Engineer: The starting design is a nanobody against a bacterial cyclophilin-like domain-containing protein.

The target is: MKKMKITANDRHFTANLEENATTAALLSQLPLTLPMLNLYNRELTYRFQQALPANEAHTTGYAVGDIAYWTPRHSLVIFYEQTGEVISNLQKIGHINAGDLKQFRSSRNIKMQFEED

The nanobody is: EVQLVESGGGVVQPGGSLRLSCAASGFTFSNSEMYWYRQAAGIERELIASILDEENIYYVKSVKGRFTISRDNSENTMYLQMNSLRAEDTGLYYCAKDKWFDDDYGDLPPDDFLYWGQGTLVTVSS

The predicted pose of the binder on its target:
């Protein structure tokens, strides 16, 4: 199982990545520094100009710490809060297994660094 | 040039209704995800609803069931139907759009992802 390091506001997070086409495409672009949009008091998101492959996208809920790809807007998504929605066209790509996500509840956009571990 | 012009604000009694409009120009409206934000005095802007298409609509809990977002792509216009209005709905209502597909999108500072209208004022009072 591949791992990814995430850095935001001098804090570090570790994610386990699933093995699928989306994660392979993401890993091939690392390291990345991405300006993340904070939406819905639920998620941080970045919209790629070019689509990533996503052949297992489906309508699903999410858990706090999930990392996913939302196909309609080419979006990398990190969920930091459970608000109860079910989301169409969501490809799961990983989960944050270490780090405190509560800081993201501030509704502020944030720059995040992504590296293969 | 992207332009977003809100209208339809006004003074209404509690329990009343208003319909806001956002007239858009300067971009391909039918491809864009559109947002309504509101700002009460002393509070930061709050995202309250968004729409990409009929399958991808979001509402914040405080308005869900009372507000309906919609769009008319032939008129380049987004709407917010606001029913059962309460005093806490008072504020300045903004239309917004993200800057997705701008050449410098990936280089934008964290607080510069959205185009904004000027806002329309909604006052709910007896």
């Amino acid at each position: 199982m591949k791992k990814m390091k995430i850095t935001a506001n001098d804090r570090h997070f570790t994610a386990n990545l699933e093995e699928n086409a989306t994660t392979a495409a993401l890993l091939s672009q690392l390291p990345l520094t991405l300006p993340m949009l904070n939406l819905y008091n639920r998620e941080l998101t970045y919209r790629f100009q070019q689509a990533l492959p996503a052949n297992e996208a489906h309508t699903t809920g999410y858990a706090v710490g999930d990392i996913a790809y939302w196909t309609p807007r080419h979006s990398l998504v990190i969920f930091y809060e459970q608000t109860g929605e079910v989301i169409s066209n969501l490809q799961k790509i990983g989960h944050i297994n270490a780090g405190d996500l509560k800081q993201f509840r501030s509704s502020r956009n944030i720059k995040m660094q992504f590296e293969e571990d | 040039e992207v332009q977003l012009v809100e209208s339809g604000g006004g003074v209404v009694q509690p329990g009343g209704s208003l319909r806001l409009s956002c007239a858009a120009s300067g971009f391909t409206f039918s491809n864009s995800e559109m947002y309504w934000y509101r700002q009460a005095a002393g509070i930061e802007r709050e995202l309250i609803a968004s729409i990409l298409d009929e399958e991808n609509i979001y509402y914040v809990k405080s308005v869900k069931g009372r507000f309906t977002i919609s769009r008319d792509n032939s008129e380049n216009t987004m709407y917010l139907q606001m029913n059962s209005l309460r005093a806490e709905d008072t504020g300045l209502y903004y239309c917004a759009k993200d800057k997705w597909f701008d050449d410098d999108y990936g280089d934008l500072p964290p607080d510069d992802f959205l185009y904004w209208g000027q806002g329309t004022l909604v006052t709910v009072s007896s």

How does it sit?

Analyst: The structures and binding outcomes here are all computed predictions, not measurements. Numbering runs sequentially along each chain, without an antibody scheme.

The binder's Glu33 in CDR1 and Asp98 in CDR3 form salt bridges with target Arg47 and Arg73. CDR2 lies against target Tyr40 and Trp70. Further along CDR3, Pro110 rests on target Asn109 and Ile110, while Phe113 covers target Pro35, Met36 and Leu37. This design is our first template.

Engineer: What do Asn31Trp in CDR1, Tyr58Gln in CDR2 and Trp100Tyr in CDR3 do together?

Analyst: Predicted affinity falls sharply, so the template stays. Binder position 31 loses its backbone hydrogen bond to target Arg73, and 58 trades a bond to target Tyr40's backbone for one to Arg42. Position 100 leaves target Arg73 and His74 for Leu37 and Tyr46. The whole pose shifts, and no single edit can be blamed.

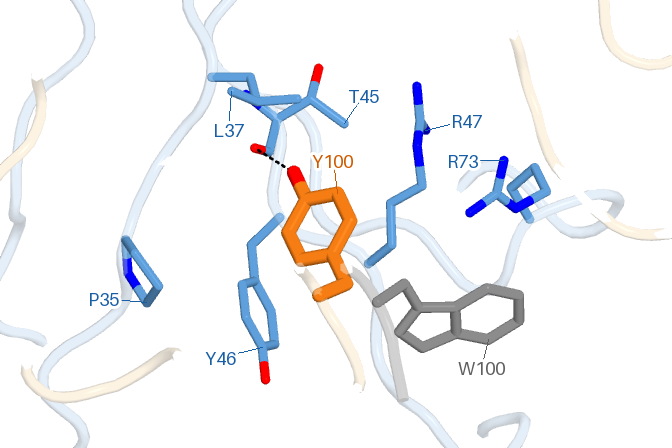
Trp100Tyr near target Leu37, Tyr46 and Arg47, with the old binder laid onto the new pose, the old side chain gray, the new one orange and target residues blue. Each close-up shows one of several predicted models, with close polar atoms joined by dashes; a bond that most other predictions lack is treated as absent in the text.

Engineer: How about Glu33Met, with Phe101Gly and Gly106Glu in CDR3?

Analyst: Predicted affinity rises, and this becomes the template. The binder's Gly106 only grazed the target, whereas Glu106 hydrogen-bonds to target Tyr46 and, through its backbone, Lys111. Binder Met33 gives up the salt bridges and packs against target Arg73, while Gly101 nearly lets go of target Gln49. The new bonds may outweigh those losses, but the pose shifts too, and the edits share the credit.

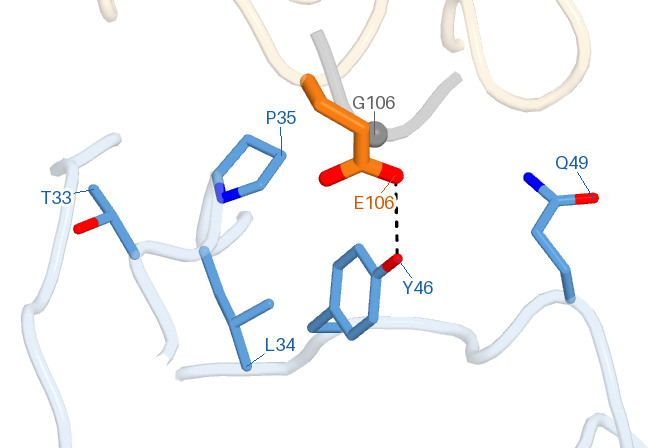
Gly106Glu with target Pro35, Tyr46 and Gln49.

Engineer: What follows from Tyr35Arg in CDR1, Asn56Asp in CDR2 and Asp107Met in CDR3?

Analyst: A large fall in predicted affinity, with no reliable placement of the binder. In the template, which we keep, Tyr35 lies against target Leu39, Asn56 meets target Trp70, and Asp107 skims target Lys111. Putting charges beside leucine and tryptophan could be costly, but there are no trustworthy new contacts to confirm that.

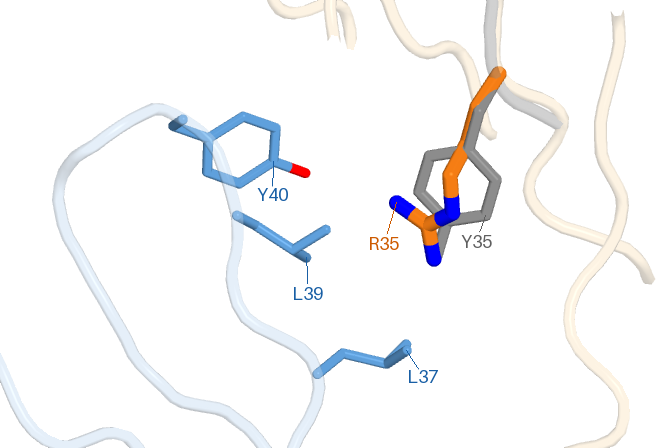
Tyr35Arg laid onto the earlier pose, near target Leu37, Leu39 and Tyr40.

Engineer: And Met33Trp, Glu106Tyr and Asp107Gln?

Analyst: Predicted affinity falls steeply, and again the pose is too uncertain to read. These edits replace the methionine touching target Arg73, the glutamate bonded to target Tyr46 and the aspartate near target Lys111. The bulky rings may not fit, though that is conjecture. None is kept.

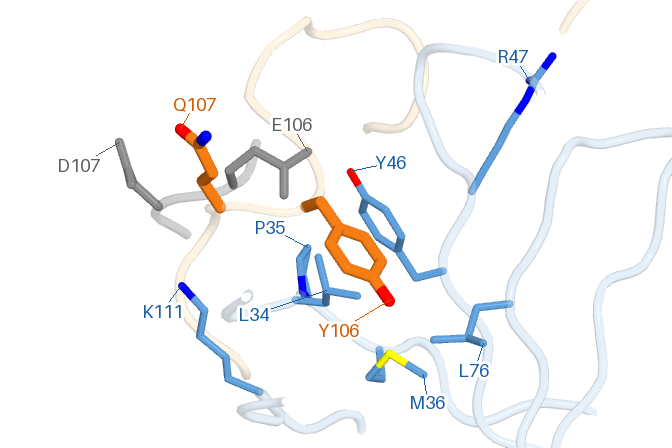
Glu106Tyr and Asp107Gln laid onto the earlier pose, near target Pro35, Tyr46 and Lys111.

Engineer: What does Trp100Gln do alone?

Analyst: Predicted affinity rises, so Gln100 joins the template. Like tryptophan, it packs against target Arg47 and hydrogen-bonds to that residue's backbone, although contact with target Gln49 goes. Elsewhere, binder Asn31 and Tyr35 regain bonds to target Arg73 and Arg47, respectively, while some other polar contacts lapse. A slimmer side chain that still donates a hydrogen bond may let CDR1 settle.

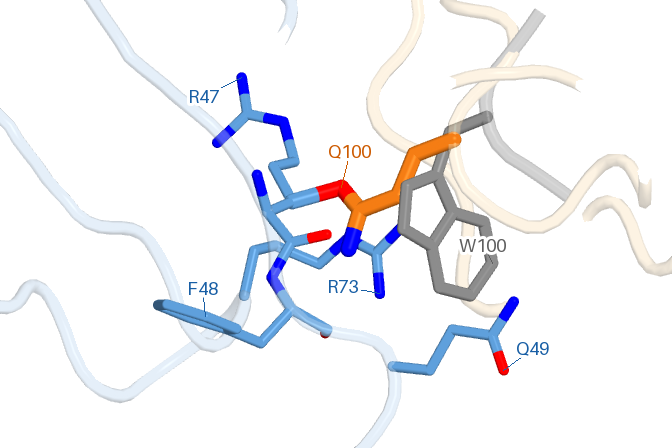
Trp100Gln with target Arg47, Phe48, Gln49 and Arg73.

Engineer: This round combines Tyr35Phe, Asp98Arg and Phe113Met. How does it fare?

Analyst: Predicted affinity falls a long way, and the edits are dropped. Binder Asp98 had a salt bridge with target Arg47, and arginine puts a like charge there instead. Binder Phe35 lacks the hydroxyl that bonded to the same residue, and Met113 keeps most of its packing but loses target Lys111. Repulsion is a plausible cause, though it isn't isolated.

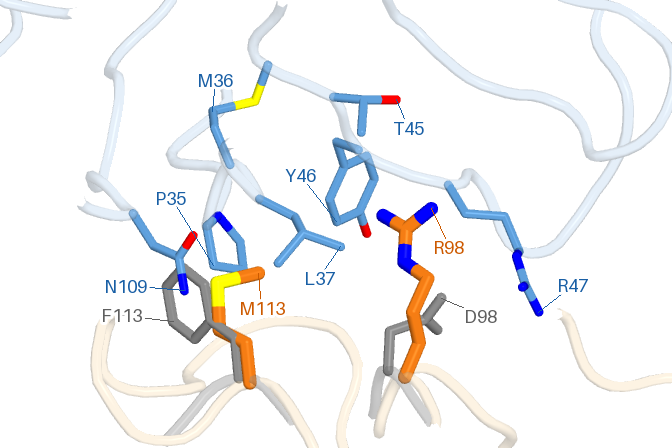
Phe113Met and Asp98Arg with target Pro35, Leu37, Arg47 and Asn109.

Engineer: What about Met33Leu, with Leu108Tyr and Pro110Ala in CDR3?

Analyst: Predicted affinity holds about level, and the template stands. Binder Leu33 keeps target Arg73 but loses Arg47 and Trp70. Position 108 exchanges a backbone bond to target Lys111 for a hydrogen bond to Tyr46, and binder Ala110 comes away from target Asn109 and Ile110. Gains elsewhere, including a salt bridge from binder Asp98 to target Arg73, may compensate.

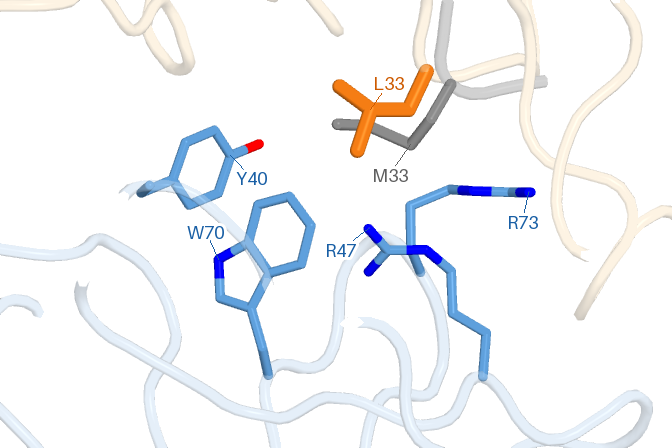
Met33Leu with target Tyr40, Arg47, Trp70 and Arg73.

Engineer: And Leu114Trp, toward the end of CDR3?

Analyst: There is little change in predicted affinity, so leucine stays. It already touches target Leu37, and tryptophan reaches Leu39 as well, but binder Asp107 loses a backbone bond to target Lys111. The extra hydrophobic surface seems to bring no net benefit.

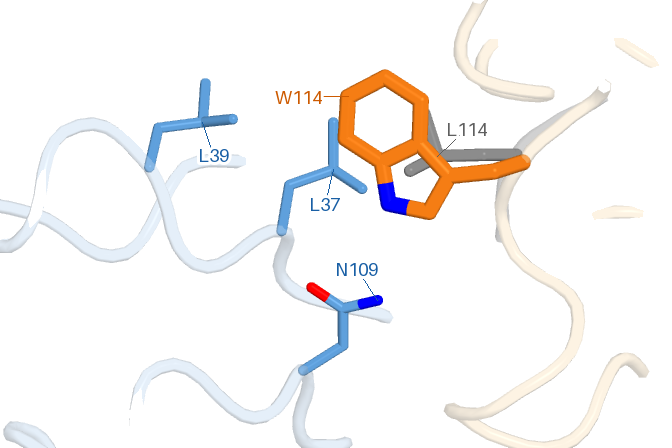
Leu114Trp with target Leu37, Leu39 and Asn109.

Engineer: What happens with Pro110Tyr?

Analyst: Predicted affinity falls heavily. Proline sat against target Asn109 and Ile110, with a backbone bond to Asn109, whereas tyrosine contacts only target Lys111. Binder Tyr35 and Asp98 also lose their polar links to target Arg47, suggesting that a changed fit here spreads across the interface. We keep proline.

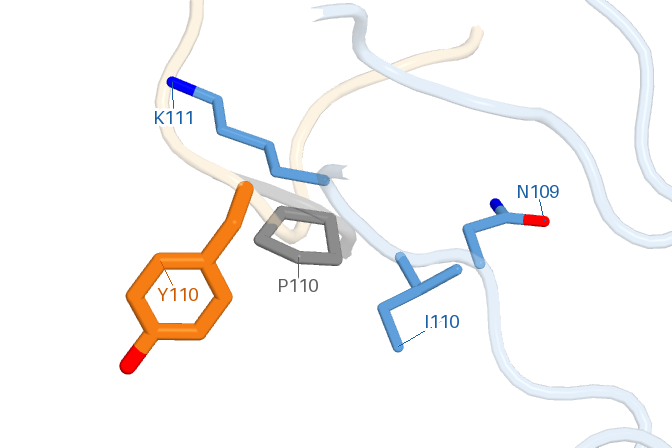
Pro110Tyr with target Asn109, Ile110 and Lys111.

Engineer: How do Asp98Asn, Tyr105Arg and Phe113Gly, all in CDR3, turn out?

Analyst: Predicted affinity falls far below the template's, and no dependable pose emerges, so they are discarded. They remove the charge paired with target Arg47, the ring against target Pro35 and Tyr46, and the side chain covering target Pro35 through Leu37. Any of those losses could matter.

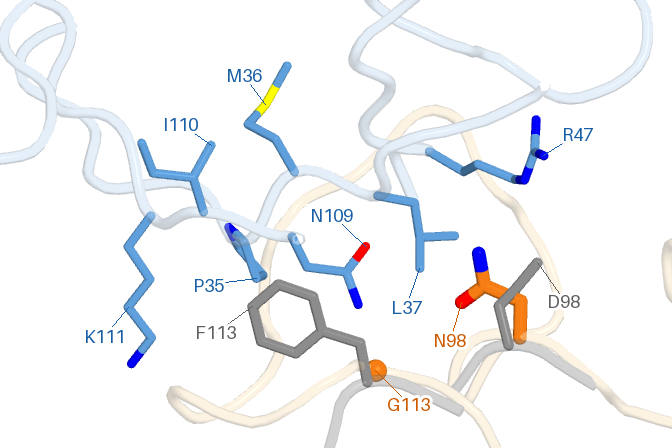
Phe113Gly and Asp98Asn laid onto the earlier pose, near target Pro35, Leu37 and Arg47.

Engineer: What does Gly101Arg do?

Analyst: It brings a large fall in predicted affinity and isn't kept. Glycine only brushed target Gln49. Arginine reaches target Leu32 and makes a backbone bond to Tyr46, but binder Tyr105, Glu106 and Asp107 all lose hydrogen bonds. The long side chain probably rearranges the loop, so a position with little contact isn't necessarily free to change.

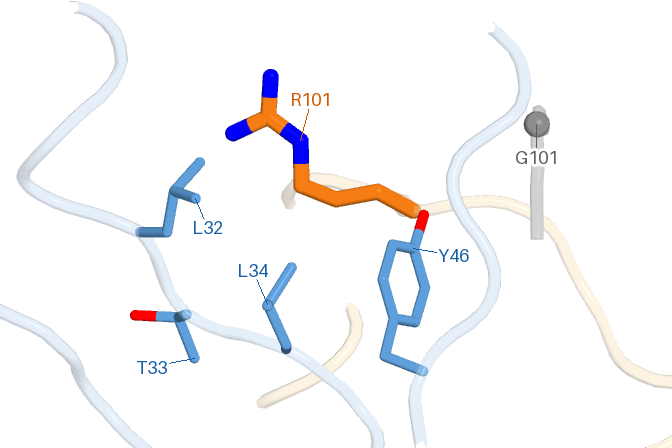
Gly101Arg near target Leu32 and Tyr46, with the old binder laid onto the new pose.

Engineer: And Pro110Asp?

Analyst: Predicted affinity falls, leaving the template unchanged. Aspartate loses proline's hold on target Asn109 and Ile110 and scarcely reaches Lys111, forming no salt bridge with it. A nearby opposite charge apparently can't replace proline's fit.

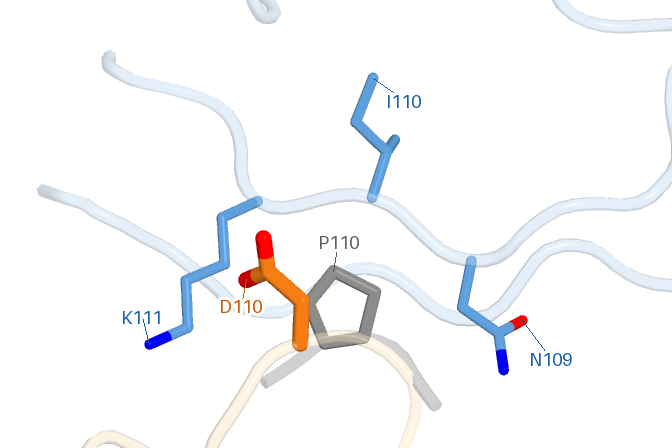
Pro110Asp with target Asn109, Ile110 and Lys111.

Engineer: How does Tyr35Phe do by itself?

Analyst: Predicted affinity is essentially unchanged, and tyrosine stays. The ring still meets target Leu39, but the hydrogen bond to target Arg47 goes, and binder Asp98 switches its salt bridge to target Arg73. The hydroxyl looks dispensable, which points toward Asp98Arg, Phe113Met or the combination in the earlier round containing this edit.

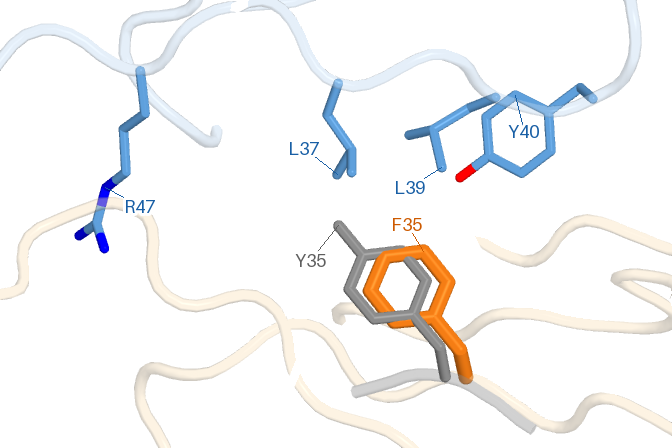
Tyr35Phe with target Leu37, Leu39, Tyr40 and Arg47.

Engineer: And Pro110Ala by itself?

Analyst: Here predicted affinity falls, so proline remains. Alanine keeps the backbone bond and packing with target Asn109 but loses Ile110. Proline's ring probably supplies both contact and loop stiffness. The accompanying edits may have masked that cost when alanine appeared earlier.

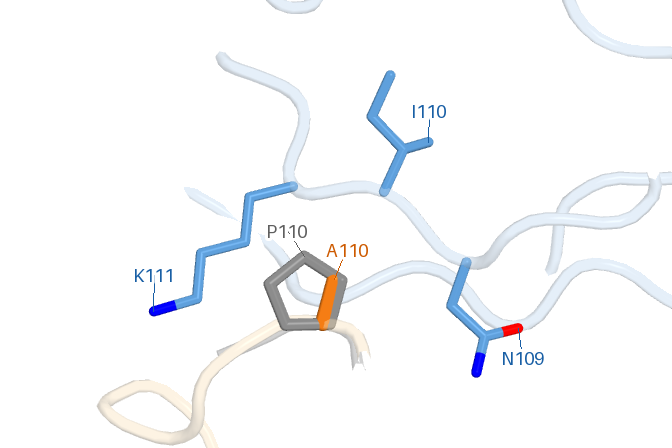
Pro110Ala with target Asn109, Ile110 and Lys111.

Engineer: What about Phe113Leu?

Analyst: Predicted affinity rises, and the template takes the edit. Leucine retains target Pro35, Leu37 and Asn109 while releasing Met36 and Lys111. Binder Asp98 now bridges both target Arg47 and Arg73, and Gln100 gains contacts with target Tyr46 and Arg73, although binder Tyr105 and Glu106 lose hydrogen bonds. Leucine's compact, branched shape may let CDR3 seat more favorably.

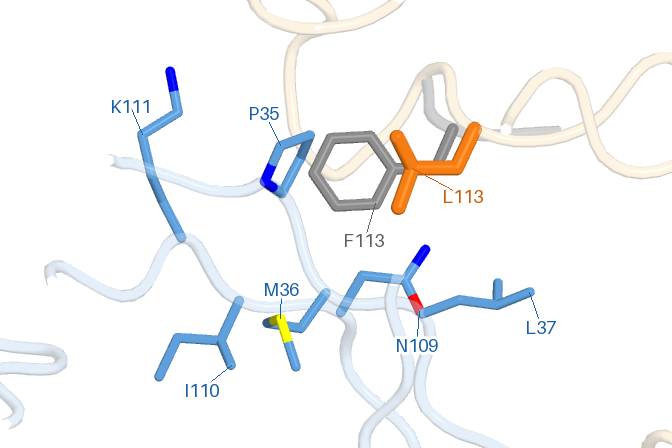
Phe113Leu with target Pro35, Met36, Leu37 and Asn109.

Engineer: Which design comes out best overall?

Analyst: The one carrying Glu33Met, Trp100Gln, Phe101Gly, Gly106Glu and Phe113Leu. Its predicted affinity is far above the start's, and its interface is modelled with confidence.

Its sequence is: EVQLVESGGGVVQPGGSLRLSCAASGFTFSNSMMYWYRQAAGIERELIASILDEENIYYVKSVKGRFTISRDNSENTMYLQMNSLRAEDTGLYYCAKDKQGDDDYEDLPPDDLLYWGQGTLVTVSS

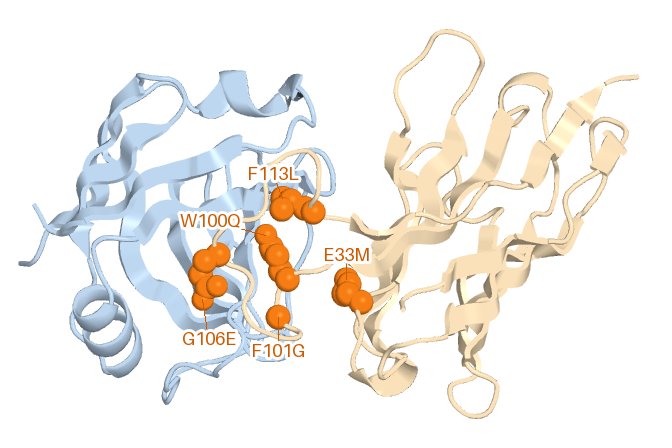
The whole final complex, with the target pale blue, the binder pale orange and side chains that differ from the start as orange spheres.

Engineer: So what does this target want from a binder?

Analyst: The predictions favor a CDR3 with an acid at 98 facing target Arg47 and Arg73, glutamine at 100 bonding to the target backbone, and glycine over arginine at 101. They prefer proline at 110 against target Asn109 and Ile110, and leucine at 113 on target Pro35 and Leu37. The case for the acid is less direct, since it changes only alongside other edits, as do binder Met33 and Glu106.

Around that loop, the favored design keeps an aromatic ring at 35 against target Leu39, Met33 against target Trp70, Tyr105 against target Tyr46, and CDR2 over target Tyr40 and Trp70. The predictions argue against replacing the proline and, more tentatively, against positive charge beside the target's arginines. Extra bulk at 114 gains nothing, and at 100 and 113, smaller side chains that preserve the central contacts give higher predicted affinity.